User: The target is PqqA binding protein from Gammaproteobacteria: MIENHHIINIAPLHRFQWEEAQQCFVILYPEGMVQLNPTAGEILRRCDGQRCVTDIVRDLQNTFPEGGNAIAADVSDFLEAAQEHGWISIK

The starting design is an antibody Fv: VH: EVQLVQSGAEVKKPGSSVKVSCKASGGTFRSYSINWVRQAPGQGLEWMGGILLKFGIINYAQKFQGRVTITADESTSTAYMELSSLRSEDTAVYFCARPLRSFPAGFDIWGQGTMVTVSS VL: QSVLTQPPSASGTPGLRVTISCSGSSSNTGRSDVNWYQHLPGTAPKLLIHSNSKRASGVPDRFSGSKSGTSASLAISGLQSEDEADYYCAAYDYKLKGAVFGGGTKLTVL

Co-folded model of the target and the binder:
């Protein structure tokens, strides 16, 4: 379970970037690529090995005030999916 | 209570494309991934890729990268799989499936399957 | 050339026990849970076991699963003629970033 104090980073051998050919955010890894929508991309952009989950939510709420309380749930849901697929590491 | 209903059988010529639909009923469409698995005659099950609409997550098996396109339409609760540049080896039953959780664990809900025949 | 290795066939006598093996690697069965499917020709696959050893809803308790290291096993006790089917193991592969299946085991009950 990912908790609010956990610090989130991109997993080793993975790269997060914008992909011009696909016009979306992606995660690149040695065997392939995963496409992401803007919501997932904005969350991953803040997974820098320095922000904890609380920091990520706060930054997103400041950047997207219209999202309100839904942002915390979206972050939690996304980070759980990302952990299940090995895209992120937690410390 | 969740069901996945797929489009009907198709007969295609080599070099063409096929687009199979998978309509979900019951449950929350955008919160679960829809995965595509195929079985060629006399062969085993083979995962092709999947989509989780909530986050726009789209992932393809390397074998199909460049030939498969997976999309979804939330307004109709329908996922689509399009396979291009068809060959006779693509003759198979194509299934859509959903995992127990939001992403790839055991698939507990399966569509009925769509037979795609590629013949000259 | 399936990612997970299963025997291509198995057979058993009604009332007895049969096991079906599944062998993977550190990137799949060694790291993720193993799932088992029953597949009858002309139907969709049916989830039997998830999370290595947990029976899916409606699955009789004569079906059981286990995992040790990178290997997993499906056991069927009290074998019945209706158990004649193809059986597949599956897992998530963290290197390939997708579901991977065994080649399937055709179980004959006789």

How does it sit?

Model: The structures and binding effects are all model predictions, and experiments might disagree. Numbering is sequential along each chain; binder residues are marked VH or VL, and unmarked ones are the target's.

In CDR-H2, VH Phe55 lies among Thr39, Ala40, Asp77 and Phe78, while VH Lys54 forms salt bridges with Asp74 and Asp77. CDR-H3 and CDR-L3 meet around His85, and VL Lys97 reaches His14, Tyr29 and Trp87. Each round is compared with the reference, the best design so far.

User: What does VH Pro104→Leu do?

Model: The proline rests against His85. The predicted effect is negative. Leucine keeps that contact and its backbone hydrogen-bonds to Glu84, but VH Phe55 loses a bond to Asn37. Proline's rigidity may help shape the loop.

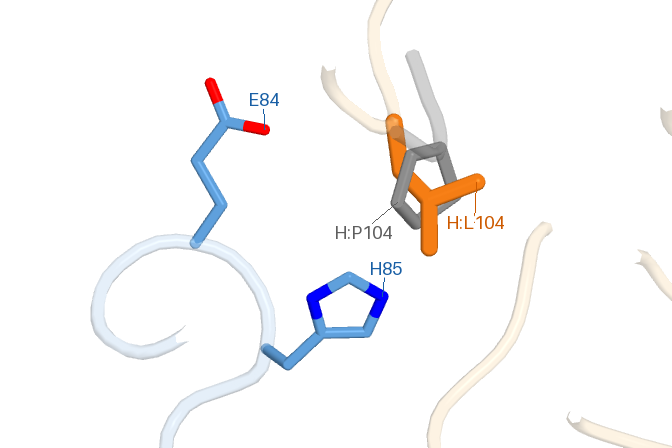
VH Pro104→Leu near Glu84 and His85, with the old side chain gray, the new one orange and target residues blue. In every panel, a dashed line is a polar contact in that particular model; a bond that most other predictions lack is treated as absent in the text.

User: And VH Gly56→Glu + VH Phe103→Asn?

Model: The glycine grazes Gln35, Leu36 and Asn37, and the phenylalanine grazes Glu84. The predicted effect is positive, so both changes enter the reference. Glutamate adds no contact, but the asparagine's backbone bonds to Glu84, and VH Ile57 now meets Leu36 and Phe78. The loops may be better seated.

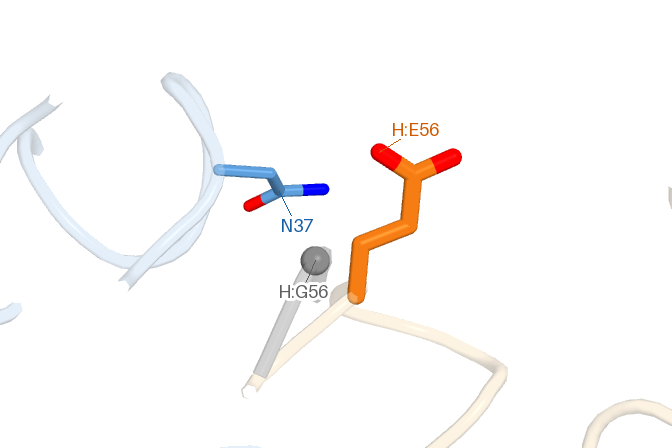
VH Gly56→Glu beside Asn37.

User: What about VH Ile58→Val + VL Tyr92→Phe?

Model: The isoleucine pairs backbone to backbone with Gln35; the tyrosine lies against His85 and bonds to its backbone. Here the predicted effect is strongly negative. Valine has no lasting contact, and phenylalanine, lacking the hydroxyl, keeps only the packing. Either lost hydrogen bond could matter.

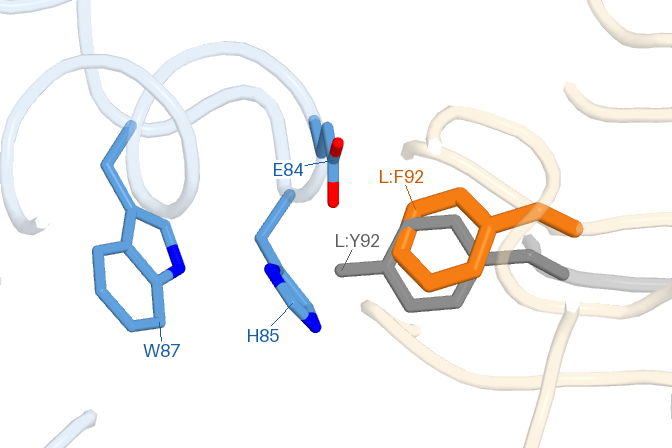
VL Tyr92→Phe with Glu84, His85 and Trp87.

User: How does VL Tyr92→Thr + VL Lys97→Arg fare?

Model: The tyrosine holds His85, while the lysine bonds to His14 and the Gly86 backbone and leans on Tyr29 and Trp87. The pair has a strongly negative predicted effect. Threonine only skims Glu84, arginine settles against it, and the binder shifts, losing the pairing with Gln35. The original side chains probably help fix its orientation.

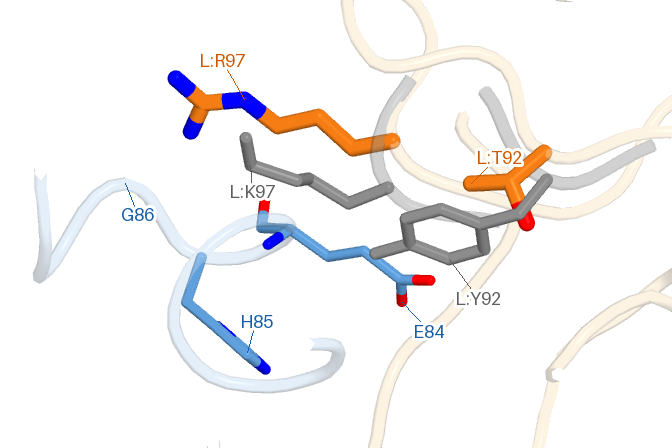
VL Tyr92→Thr + VL Lys97→Arg near Glu84, His85 and Gly86, with the old binder overlaid on the new pose.

User: And VH Ile58→Val + VL Tyr94→Arg?

Model: The isoleucine pairs with Gln35; this tyrosine covers His85 and Gly86 and bonds to the Glu84 backbone. The predicted effect is strongly negative. Valine keeps the pairing this time. Arginine bonds to the Gln83 and Glu84 backbones but loses the ring's packing, a plausible cost, though valine may contribute too.

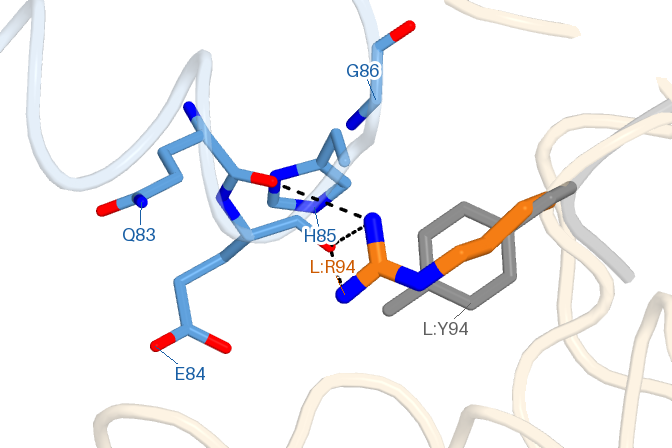
VL Tyr94→Arg alongside Gln83, Glu84, His85 and Gly86.

User: What happens with VH Leu52→Asp + VH Asn59→Arg?

Model: The leucine brushes Ala81, and the asparagine bonds to Tyr29 and touches Val34. This round's predicted effect is strongly negative. Aspartate finds no stable partner, while arginine contacts Val34 and His85 without the Tyr29 bond. New charges in largely nonpolar surroundings may be costly.

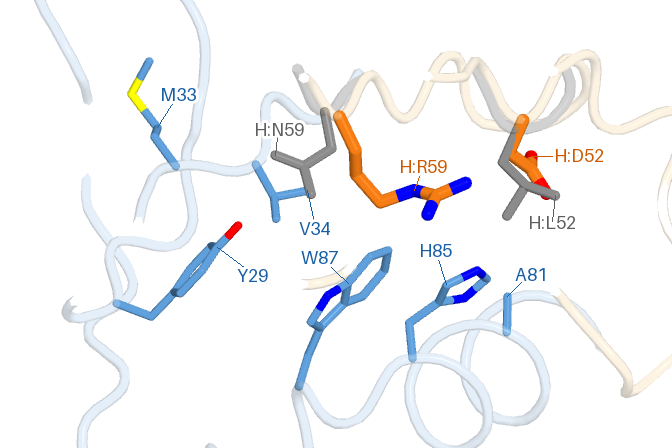
VH Leu52→Asp + VH Asn59→Arg amid Tyr29, Val34, Ala81 and His85.

User: What about reversing an earlier change, with VH Asn103→Phe?

Model: The asparagine's backbone bonds to Glu84. The reversal's predicted effect is negative. Phenylalanine makes no consistent contact. With VH Glu56 present in both designs, this isolates a benefit from asparagine, perhaps through loop shape.

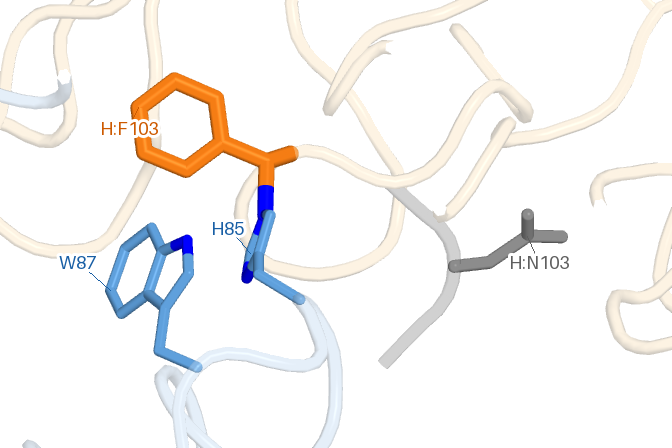
VH Asn103→Phe near His85 and Trp87, with the old binder overlaid on the new pose.

User: And VH Phe55→Leu?

Model: In the reference, the ring touches Thr39, Ala40, Asp74, Asp77 and Phe78, and its backbone pairs with Asn37. The predicted effect is strongly negative. Leucine packs against only Asp77 and Phe78 and loses the backbone pairing, though another bond to Asn37 survives. VH Lys54 also loses Asp74. Leucine seems too small for this pocket.

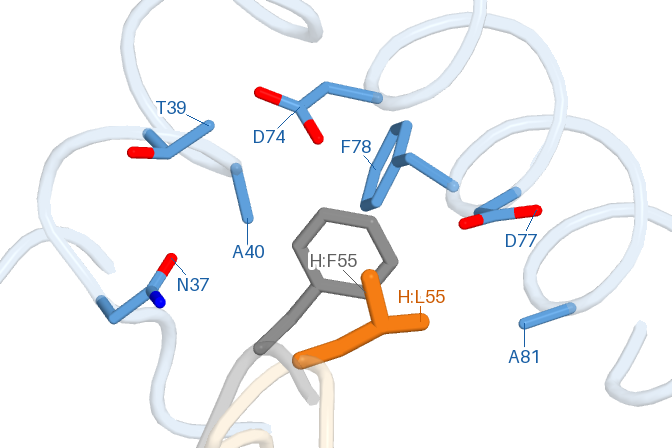
VH Phe55→Leu among Asn37, Thr39, Ala40, Asp74, Asp77 and Phe78.

User: What does VH Ser102→Arg + VL Lys95→Arg do?

Model: The serine's backbone bonds to Glu84, and the lysine lightly touches Tyr29 and Glu31. The predicted effect is positive, and both changes carry forward. VH Arg102 forms a salt bridge with Glu80, and VL Arg95 with Glu31. Matching these acidic residues probably helps, though the contributions cannot be separated.

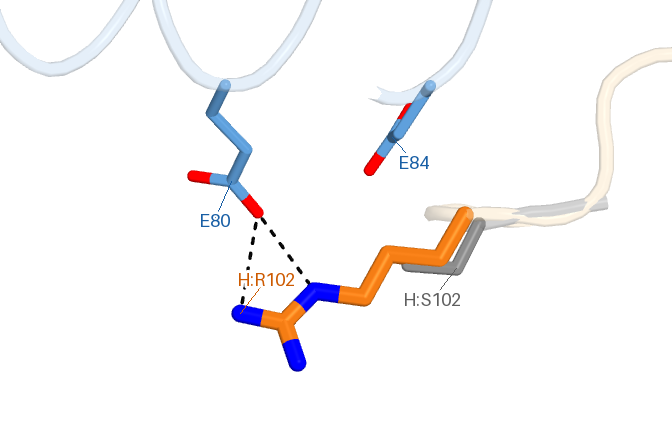
VH Ser102→Arg with Glu80 and Glu84.

User: How about VH Phe55→Val + VH Ile58→Tyr?

Model: The phenylalanine fills its pocket, and the isoleucine pairs with Gln35. Together the changes have a strongly negative predicted effect. Valine no longer reaches Thr39, Ala40 or Asp74, tyrosine merely skims Val34 and Gln35, and both backbone pairings disappear. An underfilled pocket is probably part of the cause.

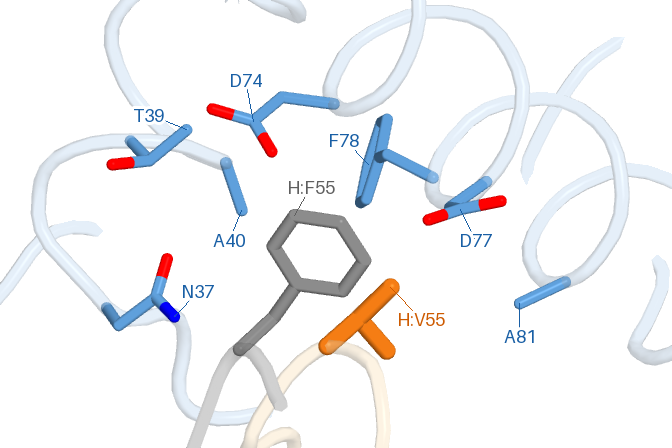
VH Phe55→Val among Asn37, Thr39, Ala40, Asp74, Asp77 and Phe78.

User: And VH Phe55→Trp?

Model: The phenylalanine spans the pocket from Thr39 and Ala40 to Phe78. The predicted effect is negative. Tryptophan preserves the Asn37 bonds and most packing, trading Ala40 for Ile43. The penalty is milder than leucine's, suggesting that the pocket prefers an aromatic ring of phenylalanine's size.

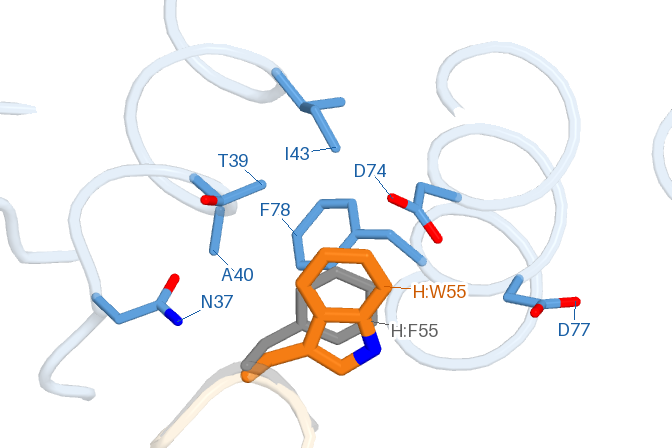
VH Phe55→Trp near Asn37, Ala40, Ile43 and Phe78.

User: What happens with VH Ile57→Tyr?

Model: The isoleucine nestles against Leu36, Phe78 and Trp87. Replacing it has a strongly negative predicted effect. Tyrosine exchanges Phe78 for Val34, and VH Ile58 loses its Gln35 pairing. The longer side chain may push the neighbouring backbone out of position.

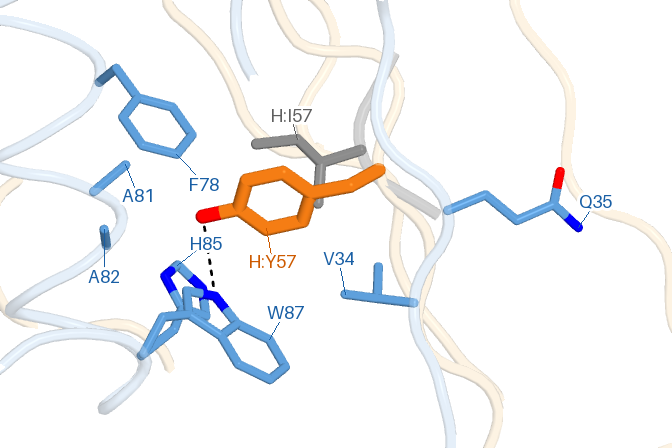
VH Ile57→Tyr amid Val34, Gln35, Phe78 and Trp87.

User: And VL Tyr94→Gly + VL Leu96→Phe?

Model: The tyrosine engages Glu84, His85 and Gly86; the leucine touches Glu31 and bonds through its backbone to Tyr29. The predicted effect is strongly negative. Phenylalanine keeps leucine's contacts, but glycine holds none, and VH Phe55 loses its backbone pairing with Asn37. Removing the tyrosine is the likelier cause, though it is not isolated.

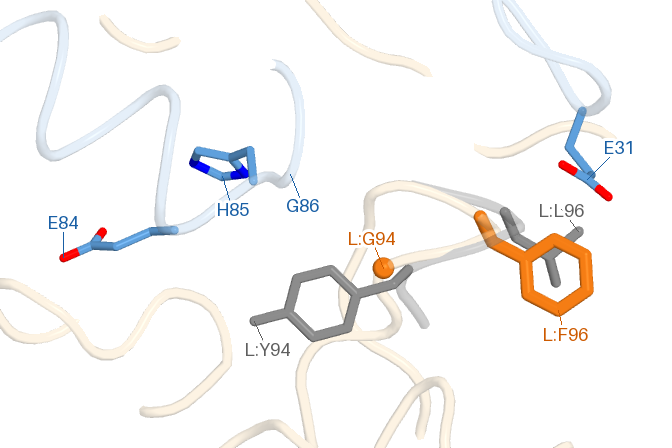
VL Tyr94→Gly + VL Leu96→Phe with Glu31, Glu84, His85 and Gly86.

User: What about VH Ile58→Leu?

Model: The isoleucine meets Gln35 through its backbone. The predicted effect is roughly neutral, so the reference stays. Leucine keeps that pairing and adds packing against Gln35. Preserving the backbone's position may matter more than extra contact.

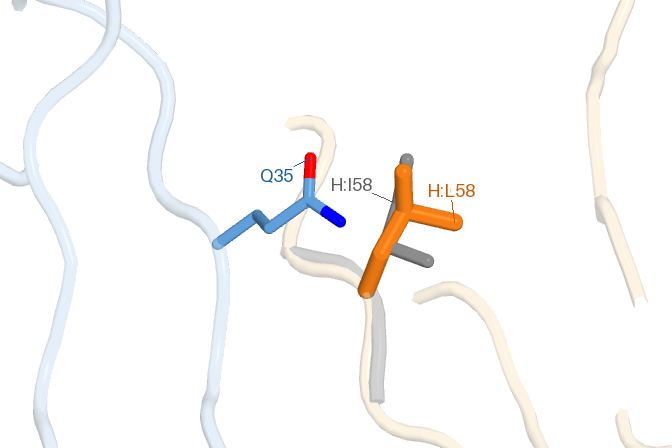
VH Ile58→Leu beside Gln35.

User: And VH Leu52→Ile?

Model: The leucine only brushes Ala81. The predicted effect is positive, and the change joins the reference. Isoleucine lightly touches Ala81, His85 and Trp87, and VH Lys54 gains packing against Asp77. Its branching may fit better, but such faint contacts do not fully explain the gain.

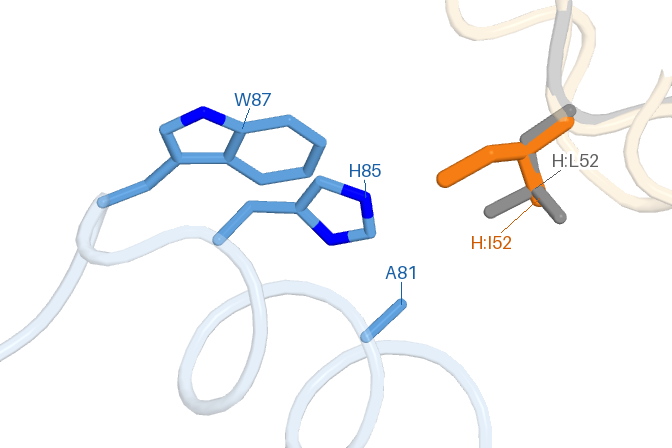
VH Leu52→Ile near Ala81, His85 and Trp87.

User: Which design is best overall?

Model: The one carrying VH Leu52→Ile + VH Gly56→Glu + VH Ser102→Arg + VH Phe103→Asn + VL Lys95→Arg. Against the start, the predicted effect is strongly positive, and the interface is modelled with confidence.

Its sequence is: VH: EVQLVQSGAEVKKPGSSVKVSCKASGGTFRSYSINWVRQAPGQGLEWMGGIILKFEIINYAQKFQGRVTITADESTSTAYMELSSLRSEDTAVYFCARPLRRNPAGFDIWGQGTMVTVSS VL: QSVLTQPPSASGTPGLRVTISCSGSSSNTGRSDVNWYQHLPGTAPKLLIHSNSKRASGVPDRFSGSKSGTSASLAISGLQSEDEADYYCAAYDYRLKGAVFGGGTKLTVL

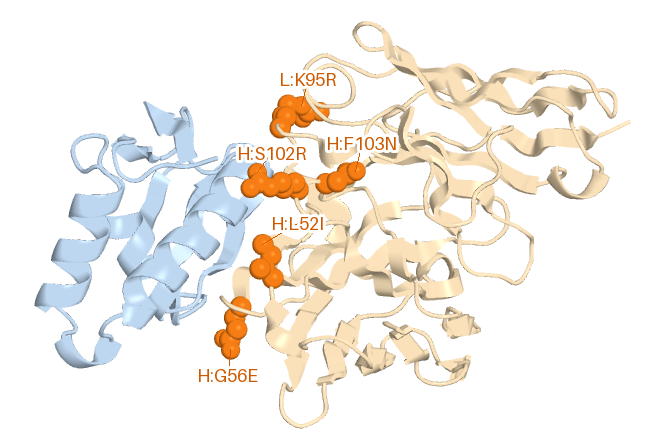
The final complex, with the target pale blue, the binder pale orange and side chains that differ from the start as orange spheres.

User: What does this target want from a binder?

Model: The predictions favor a snug hydrophobic core: phenylalanine at VH 55, isoleucine at VH 57 against Leu36, Phe78 and Trp87, and isoleucine nearby at VH 52. Backbone pairing with Asn37 and Gln35 accompanies it, with isoleucine or leucine at VH 58. Around His85, they favor keeping VH Pro104, VL Tyr92, VL Tyr94 and VL Lys97, along with asparagines at VH 59 and VH 103. Acidic patches appear to suit positive side chains: VH Lys54 for Asp74 and Asp77, VH Arg101 and VH Arg102 for Glu80, and VL Arg95 for Glu31.

The predictions argue against resizing VH Phe55 or putting a bulky ring at VH 57. Less certainly, since these changes come in pairs, they also disfavor replacing the VL tyrosines, placing valine or tyrosine at VH 58, and adding charge at VH 52 and VH 59.